User: The target is pectate lyase.

Target sequence: MPSVVSQTAGANKGLKVSDGSCTPQNPDPTDPGPGPTDPDPTDPPTGTNLSIGAGADGSSKASGTSYGNVVDGSTSTYWSPSGSTGSVSVKWGSATTVSKVTIRLASGSGTIGSYRVLNNDTGAVLASGSGAGTIGFSSTSLKKVTFEITSASGTPRIAEFETYAS

Starting minibinder: GSIDYSKYKKLRLYVYDPTTKRFEEYIIPIDPNGDFDYNEKQQDALIEKGITYNNIKKTIKANYDKVKRGEYVTINGYTVRIELELRQ

Predicted structure:
Amino acid sequence: MPSVVSQTAGANKGLKVSDGSCTPQNPDPTDPGPGPTDPDPTDPPTGTNLSIGAGADGSSKASGTSYGNVVDGSTSTYWSPSGSTGSVSVKWGSATTVSKVTIRLASGSGTIGSYRVLNNDTGAVLASGSGAGTIGFSSTSLKKVTFEITSASGTPRIAEFETYAS
Amino acid sequence: GSIDYSKYKKLRLYVYDPTTKRFEEYIIPIDPNGDFDYNEKQQDALIEKGITYNNIKKTIKANYDKVKRGEYVTINGYTVRIELELRQ
């Protein structure tokens, strides 16, 4: 009789993981059970912010702001560069799989004209664009991800640098 | 509530390493705005132990009397002593 050494190793396949529903669903208005109904019990819920509990650093900071404010889960705290441009990074003690970041601006923020999202381990540009919001890219394993503001109007105020595996 | 870190000039963490049976000292300056201002190498060493801005502040808030008395607390399974040094 062969030994079944991987009884728990088929985690995604052997655990009857809920299908790929990656977001909480609003209930149908006729649904008798309103409110958020996910997450999947075998994986972290869709939308689990991996930045909570991570480290942070950056290029510069305006007086009264802190890099750690982008990883604290509060939109009432923020980081600003010392001028209008600069970068802020989220980092972990071990490689972390990320495919999406969400940049949330604080009240009174200037606007982001252009940005890059960088794999700081390799220097690769994962994404570029303008403004703030959710930024998707090919899933990658890295220890440090950087949000670089390359142009802005006024001074950006980054309240959260959220990161997600999916 | 919340702790006003701006009245302190530094925070010392003494983190017990059970492998070496010694405390490792980390000195984290606190700027006048109350921000922890430690260097990248020191931050990285603490993160590898799972000790972060968030859980340091959370631990101090939950155990402020113990911290003021110099008693041991726990951060991510490590035995830690925390000293907060007032500005002059």
């Amino acid at each position: 009789m062969p030994s079944v050494v991987s009884q728990t190793a088929g985690a995604n396949k052997g655990l009857k993981v809920s299908d790929g529903s990656c977001t909480p669903q609003n209930p149908d208005p006729t649904d008798p059970g309103p409110g958020p109904t996910d997450p999947d019990p075998t994986d972290p819920p869709t939308g689990t912010n991996l930045s909570i509990g991570a480290g942070a650093d950056g290029s510069s900071k305006a007086s009264g702001t802190s890099y750690g404010n982008v990883v604290d889960g509060s939109t009432s705290t923020y980081w600003s560069p010392s001028g209008s441009t600069g970068s802020v990074s989220v980092k972990w003690g071990s490689a972390t799989t990320v495919s999406k970041v969400t940049i949330r601006l604080a009240s009174g923020s200037g606007t982001i004209g252009s940005y890059r999202v960088l794999n700081n381990d390799t220097g690769a540009v994962l994404a570029s664009g303008s403004g703030a919001g959710t930024i998707g890219f090919s899933s990658t394993s890295l220890k440090k991800v950087t949000f670089e503001i390359t142009s802005a109007s006024g001074t950006p105020r980054i309240a959260e640098f959220e990161t997600y595996a999916s | 509530g919340s702790i006003d870190y701006s009245k302190y000039k530094k925070l010392r963490l003494y983190v017990y390493d059970p492998t070496t049976k010694r405390f490792e000292e980390y000195i984290i300056p606190i700027d006048p705005n109350g921000d922890f201002d430690y260097n990248e190498k020191q931050q990285d060493a603490l993160i590898e132990k799972g000790i972060t801005y968030n859980n340091i502040k959370k631990t101090i808030k939950a155990n402020y009397d113990k911290v003021k008395r110099g008693e041991y607390v726990t951060i991510n399974g490590y035995t830690v002593r925390i000293e907060l040094e007032l500005r002059q």

All structures and binding effects discussed here are computed, and none has been measured.

Binder Q43, in the first helix, hydrogen-bonds to the backbone of target A56 and rests against target K91. What does Q43F do?

Model: The replacement is expected to hurt, and the variant has no reliable docked position. Phenylalanine cannot make the amide's hydrogen bond, and its ring may be too bulky here.

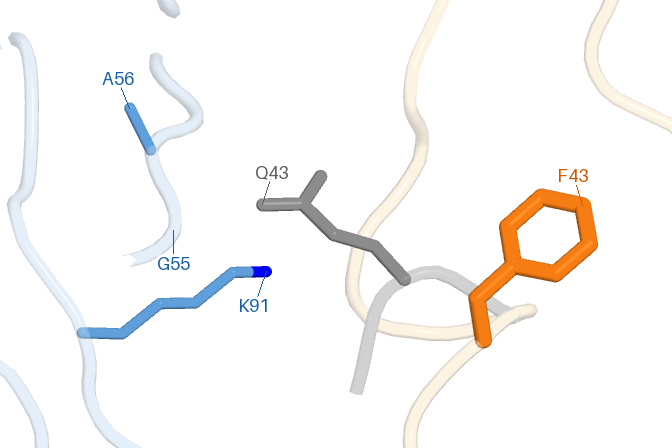
Q43F is shown near target G55, A56 and K91, with the old side chain gray, the new one orange and target residues blue. Here and below, any dashes link polar atoms that lie close in one sampled model; the description keeps to bonds found in a majority of the models.

User: Next door, binder D44 forms a salt bridge with target K91. What about D44E?

Model: Predicted affinity falls, with no clear binding arrangement. The charge is unchanged, so the extra methylene may put the carboxylate in a poor position to meet the lysine.

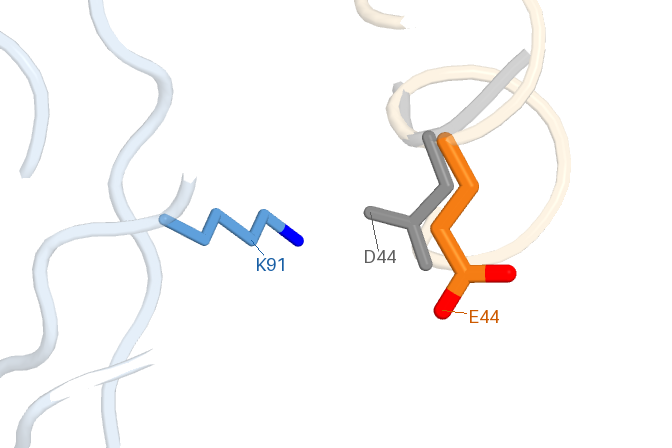
D44E appears beside target K91.

User: Binder loop residue N33 hydrogen-bonds to target S63 and lies against G64. How does N33D fare?

Model: It is predicted to bind much more tightly and becomes the incumbent. In a different pose, D33 keeps the hydrogen bond to target S63, nestles against S63 and G64, and adds a hydrogen bond to the G64 backbone. A carboxylate accepts hydrogen bonds through both oxygens, which probably suits this target loop.

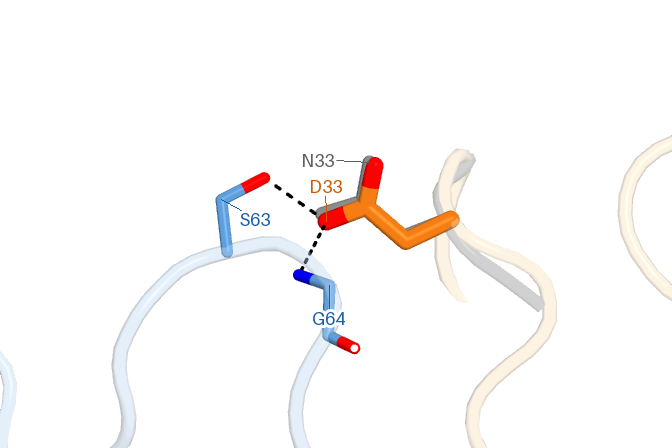
N33D is drawn with target S63 and G64.

User: In the incumbent's second helix, Y53 hydrogen-bonds to target S66 and leans on G68. What happens with Y53L?

Model: Computed binding goes down sharply, and the variant cannot be placed with confidence. Leucine is shorter and has no hydrogen-bonding group, which may leave it ill matched to this polar surface.

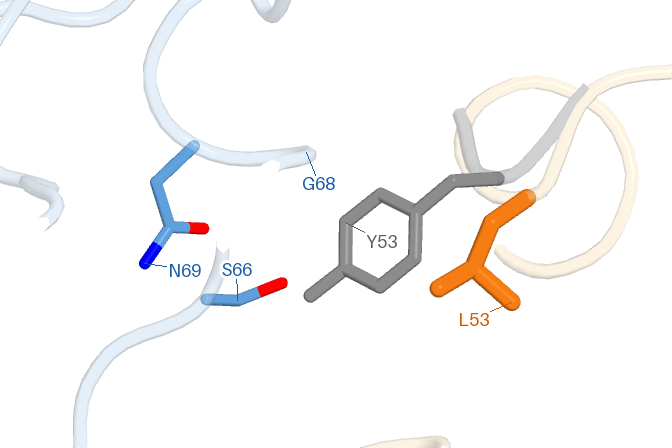
Y53L is shown near target S66, G68 and N69.

User: Binder Q43 still touches target K91 and bonds to the A56 backbone. And Q43E?

Model: This variant is predicted to bind more weakly. It docks differently, with E43 forming a salt bridge to target K91 but losing the bond to A56. Glutamate cannot donate a hydrogen bond as glutamine does, and the new charge pair apparently fails to compensate.

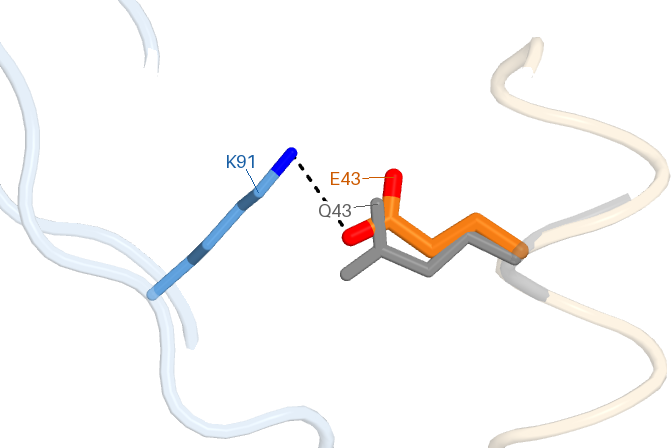
Q43E appears with target K91.

User: Binder Y72, in a loop, only grazes target P2. What does Y72E change?

Model: Predicted affinity stays about level, and the incumbent stands. E72 makes no lasting target contact, while a shift in pose lets binder N54 hydrogen-bond to the backbone of target G68. The tyrosine's glancing contact seems to matter little.

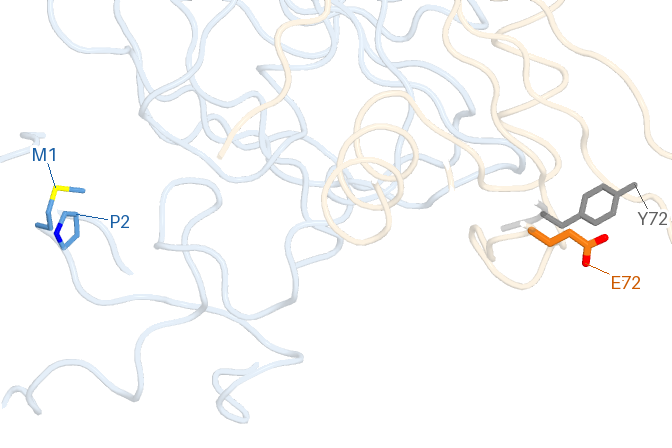
Y72E is drawn near target M1 and P2.

User: Binder I47, in the first helix, sits against target G55, K91 and W92. How about I47E?

Model: That is expected to hurt badly, and no dependable pose emerges. Glycine, tryptophan and the hydrocarbon stem of lysine offer a largely nonpolar resting place, where burying a carboxylate is probably costly.

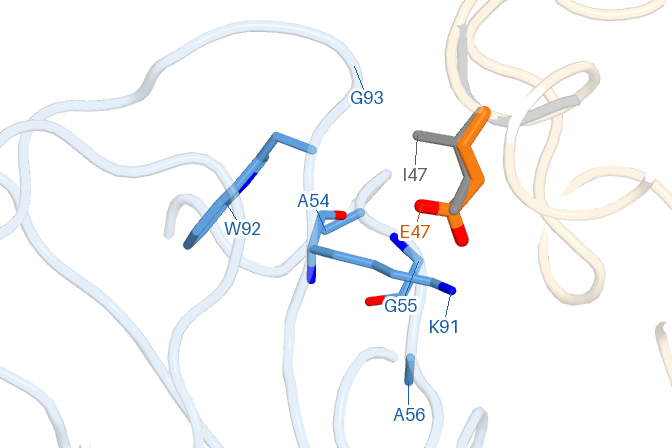
I47E is shown among target G55, K91 and W92.

User: Binder loop residue P18 has no persistent contact with the target. What follows from P18A?

Model: Predicted affinity falls steeply. The pose shifts and A18 also stays clear of the target, so the contacts do not explain the result. Proline restricts the backbone and may help hold the binder's shape.

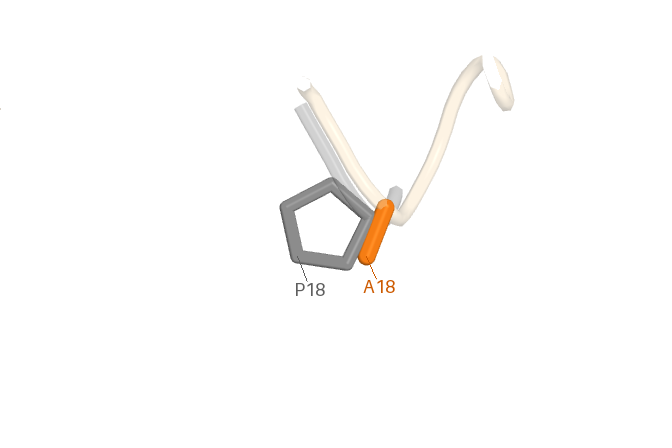
P18A is shown with no target residue close enough to draw.

User: Binder E40, in the first helix, forms a salt bridge with target K144 but also lies near the like-charged D57. What is the effect of E40Q?

Model: The variant is predicted to bind far more weakly, and its placement is uncertain. A neutral amide removes both repulsion and attraction, and the attraction to target K144 appears to count for more.

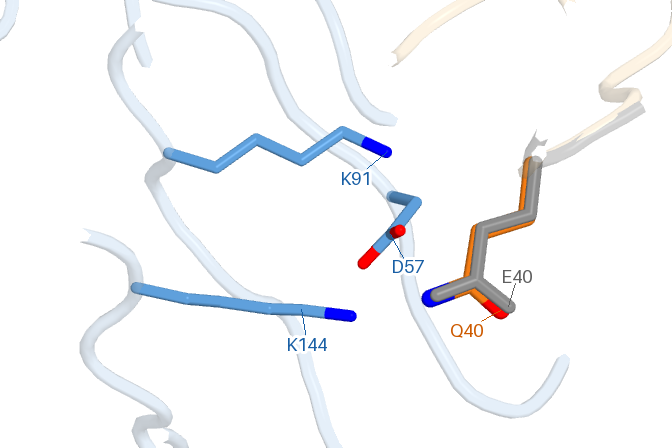
E40Q appears near target D57, K91 and K144.

User: Binder D33 touches target S63 and G64 and hydrogen-bonds to both. What about D33L?

Model: Computed binding drops a long way, with no convincing pose. Leucine branches much like aspartate but makes neither hydrogen bond, suggesting that shape alone is not enough here.

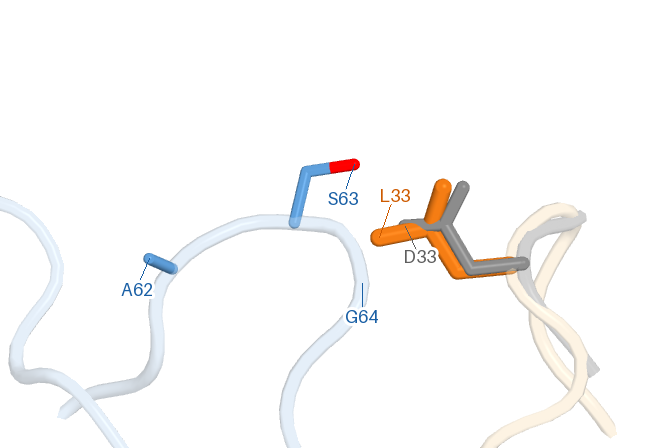
D33L is drawn with target A62, S63 and G64.

User: Now take T19E, I47L and E48I together. Binder T19 is a loop residue without steady target contact. I47 rests on target G55, K91 and W92, while E48 touches G93 and forms a salt bridge with K143.

Model: The combination is expected to help, and all three replacements enter the incumbent. Binder E19 remains uninvolved, L47 keeps the isoleucine's contacts and adds target G93, and I48 merely brushes G93, giving up the salt bridge.

As the pose shifts, binder Y38 meets target D57, and binder N54 settles against target G68 and bonds to its backbone. Binder D33 loses its packing on target S63 and G64, as does binder Y53 on G68. Leucine may fit the nonpolar patch better, but no single replacement can be credited.

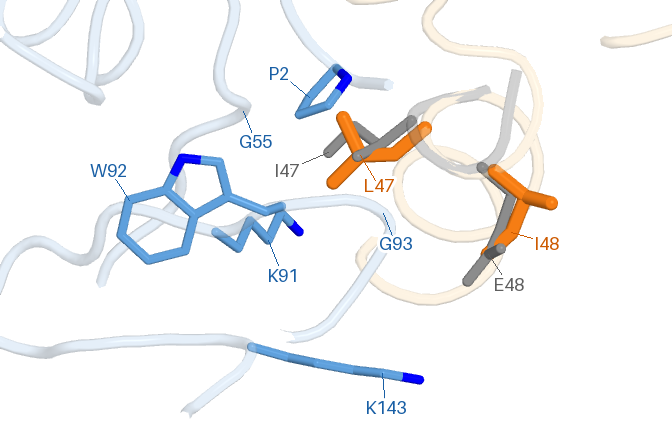
I47L and E48I are shown near target G55, K91, W92, G93 and K143.

User: In this incumbent, Q43 keeps its contacts with target K91 and the A56 backbone. How does Q43R do?

Model: It is expected to hurt greatly, and the docking becomes unreliable. Arginine probably crowds the site and brings a positive charge too close to target K91.

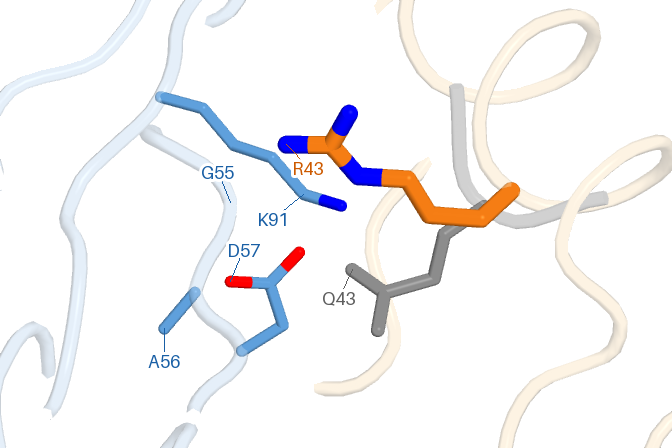
Q43R appears with target A56, D57 and K91.

User: Binder loop residue D35 forms a salt bridge with target K61, and both touches and hydrogen-bonds to S66. What does D35I do?

Model: Predicted affinity falls markedly. I35 still touches target S66, but both polar interactions vanish, and in the shifted pose binder N54 no longer rests on target G68. The carboxylate likely matters because it serves two partners at once.

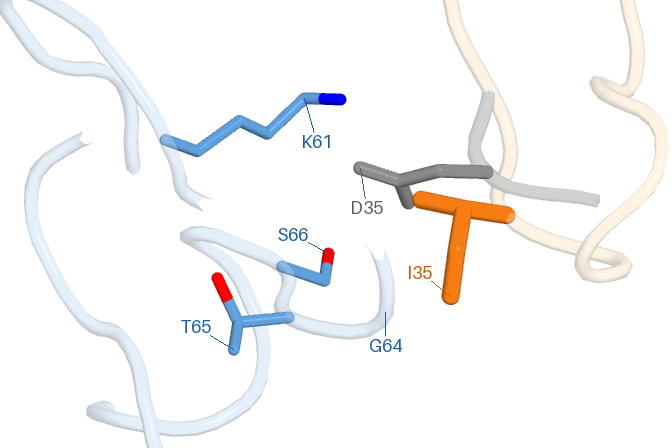
D35I is drawn near target K61 and S66.

User: Binder N54, in the second helix, lies against target G68 and bonds to its backbone. And N54L?

Model: This variant is predicted to bind much more weakly. L54 only skims target I52, G53 and V71. The pose moves, bringing binder D33 against target G64 and binder T52 against target G53, and letting binder Y53 bond to the G68 backbone. Binder Y38 leaves target D57. The gains apparently cannot replace a small amide seated on exposed backbone.

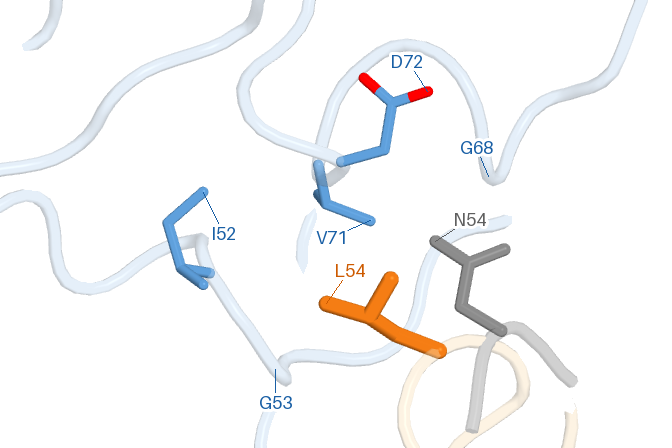
N54L is shown among target I52, G53, G68 and V71.

User: Binder D44 still pairs with target K91. What happens with D44L?

Model: Computed binding goes down heavily, and no trustworthy pose is found. Leucine cannot form the salt bridge. Together with D44E, this suggests that the position needs both negative charge and short reach.

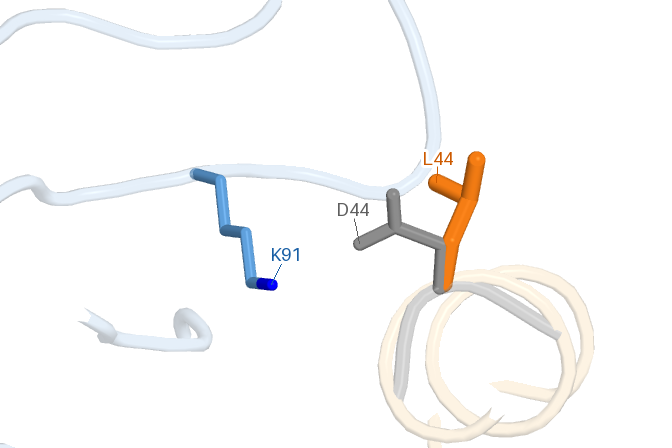
D44L appears beside target K91.

User: What about Q43R, N54Q and K57R together? Binder Q43 contacts target A56 and K91, N54 bonds to target G68, and K57, in the second helix, just reaches target S66.

Model: Predicted affinity falls a great deal, with no well-defined complex. Q43R alone is already expected to hurt greatly and could account for this, so little can be inferred about the other two.

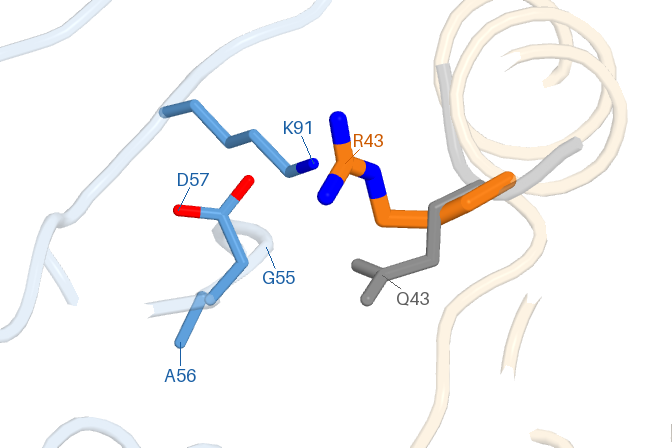
Q43R is drawn with target G55, A56, D57 and K91.

User: Binder Y53 has no steady target contact in the incumbent. How does Y53R fare?

Model: Computed binding goes up, making this variant the incumbent. R53 hydrogen-bonds to the backbone of target A56. The pose shifts so that binder D33 again rests on target S63, while binder Y38 loses contact with target D57. Arginine's long, hydrogen-donating side chain can probably reach a backbone carbonyl, something leucine could not offer in the earlier design.

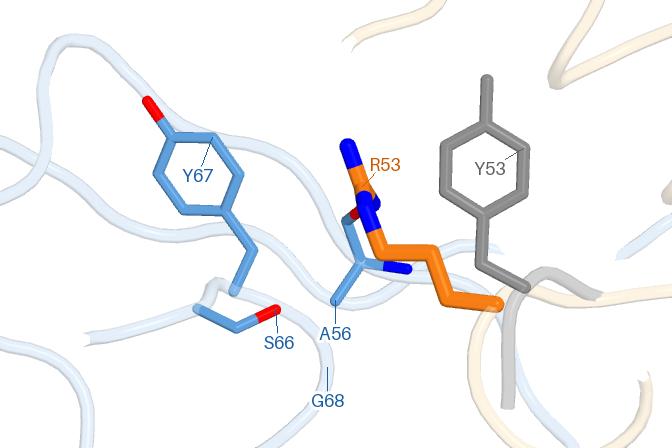
Y53R is shown near target A56, S66, Y67 and G68.

User: Consider D35Y, Q43D and T52V together. Binder D35 pairs with target K61 and bonds to S66, Q43 now touches and hydrogen-bonds to target K91, and loop residue T52 grazes target G53, A54 and G55.

Model: The set is expected to hurt severely and yields no credible pose, so the incumbent stays. Losing the charge at binder position 35 and the amide at 43 are both plausible causes, given the earlier variants, but their effects cannot be separated from each other or from T52V.

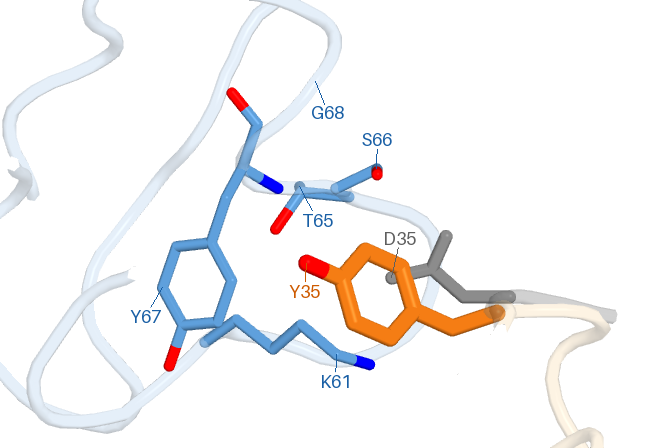
D35Y appears near target K61, T65 and S66.

User: Which design is best overall, and what does this target want from a binder?

Model: The best carries T19E, N33D, I47L, E48I and Y53R. It is predicted to bind much more tightly than the starting design, with a confidently modelled interface.

Final sequence: GSIDYSKYKKLRLYVYDPETKRFEEYIIPIDPDGDFDYNEKQQDALLIKGITRNNIKKTIKANYDKVKRGEYVTINGYTVRIELELRQ

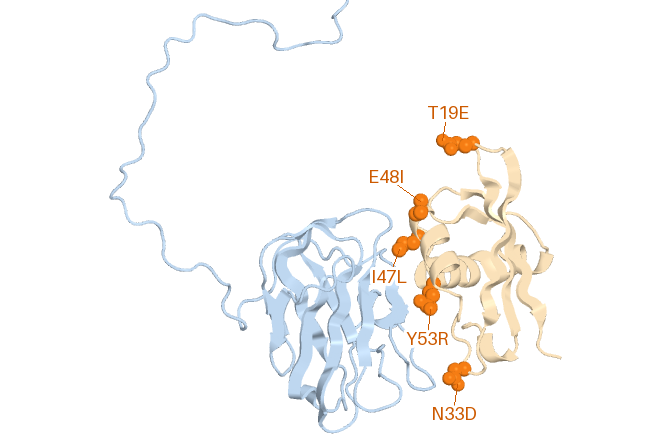
The whole final complex is shown with the target pale blue, the binder pale orange and the side chains that differ from the start as orange spheres.

The predictions favor acidic binder residues facing the target's lysines: D35 at K61, E40 at K144 and D44 at K91, where the shorter acid is preferred. Binder D31 also pairs with target K61, though no variant tests it. Binder position 33 does best with aspartate, which hydrogen-bonds to target S63 and G64.

Beside target K91, the predictions favor neutral, polar glutamine at binder position 43 and a nonpolar side chain at 47, covering target G55, K91 and W92. In the second helix, they favor groups that bond to exposed target backbone: the long R53 for A56 and the compact N54 for G68.

They argue against nonpolar replacements at binder positions 33, 35, 44, 53 and 54, neutralizing E40, a charge or aromatic ring at 43, and an acid at 47. They also favor keeping P18, even though it makes no steady contact with the target.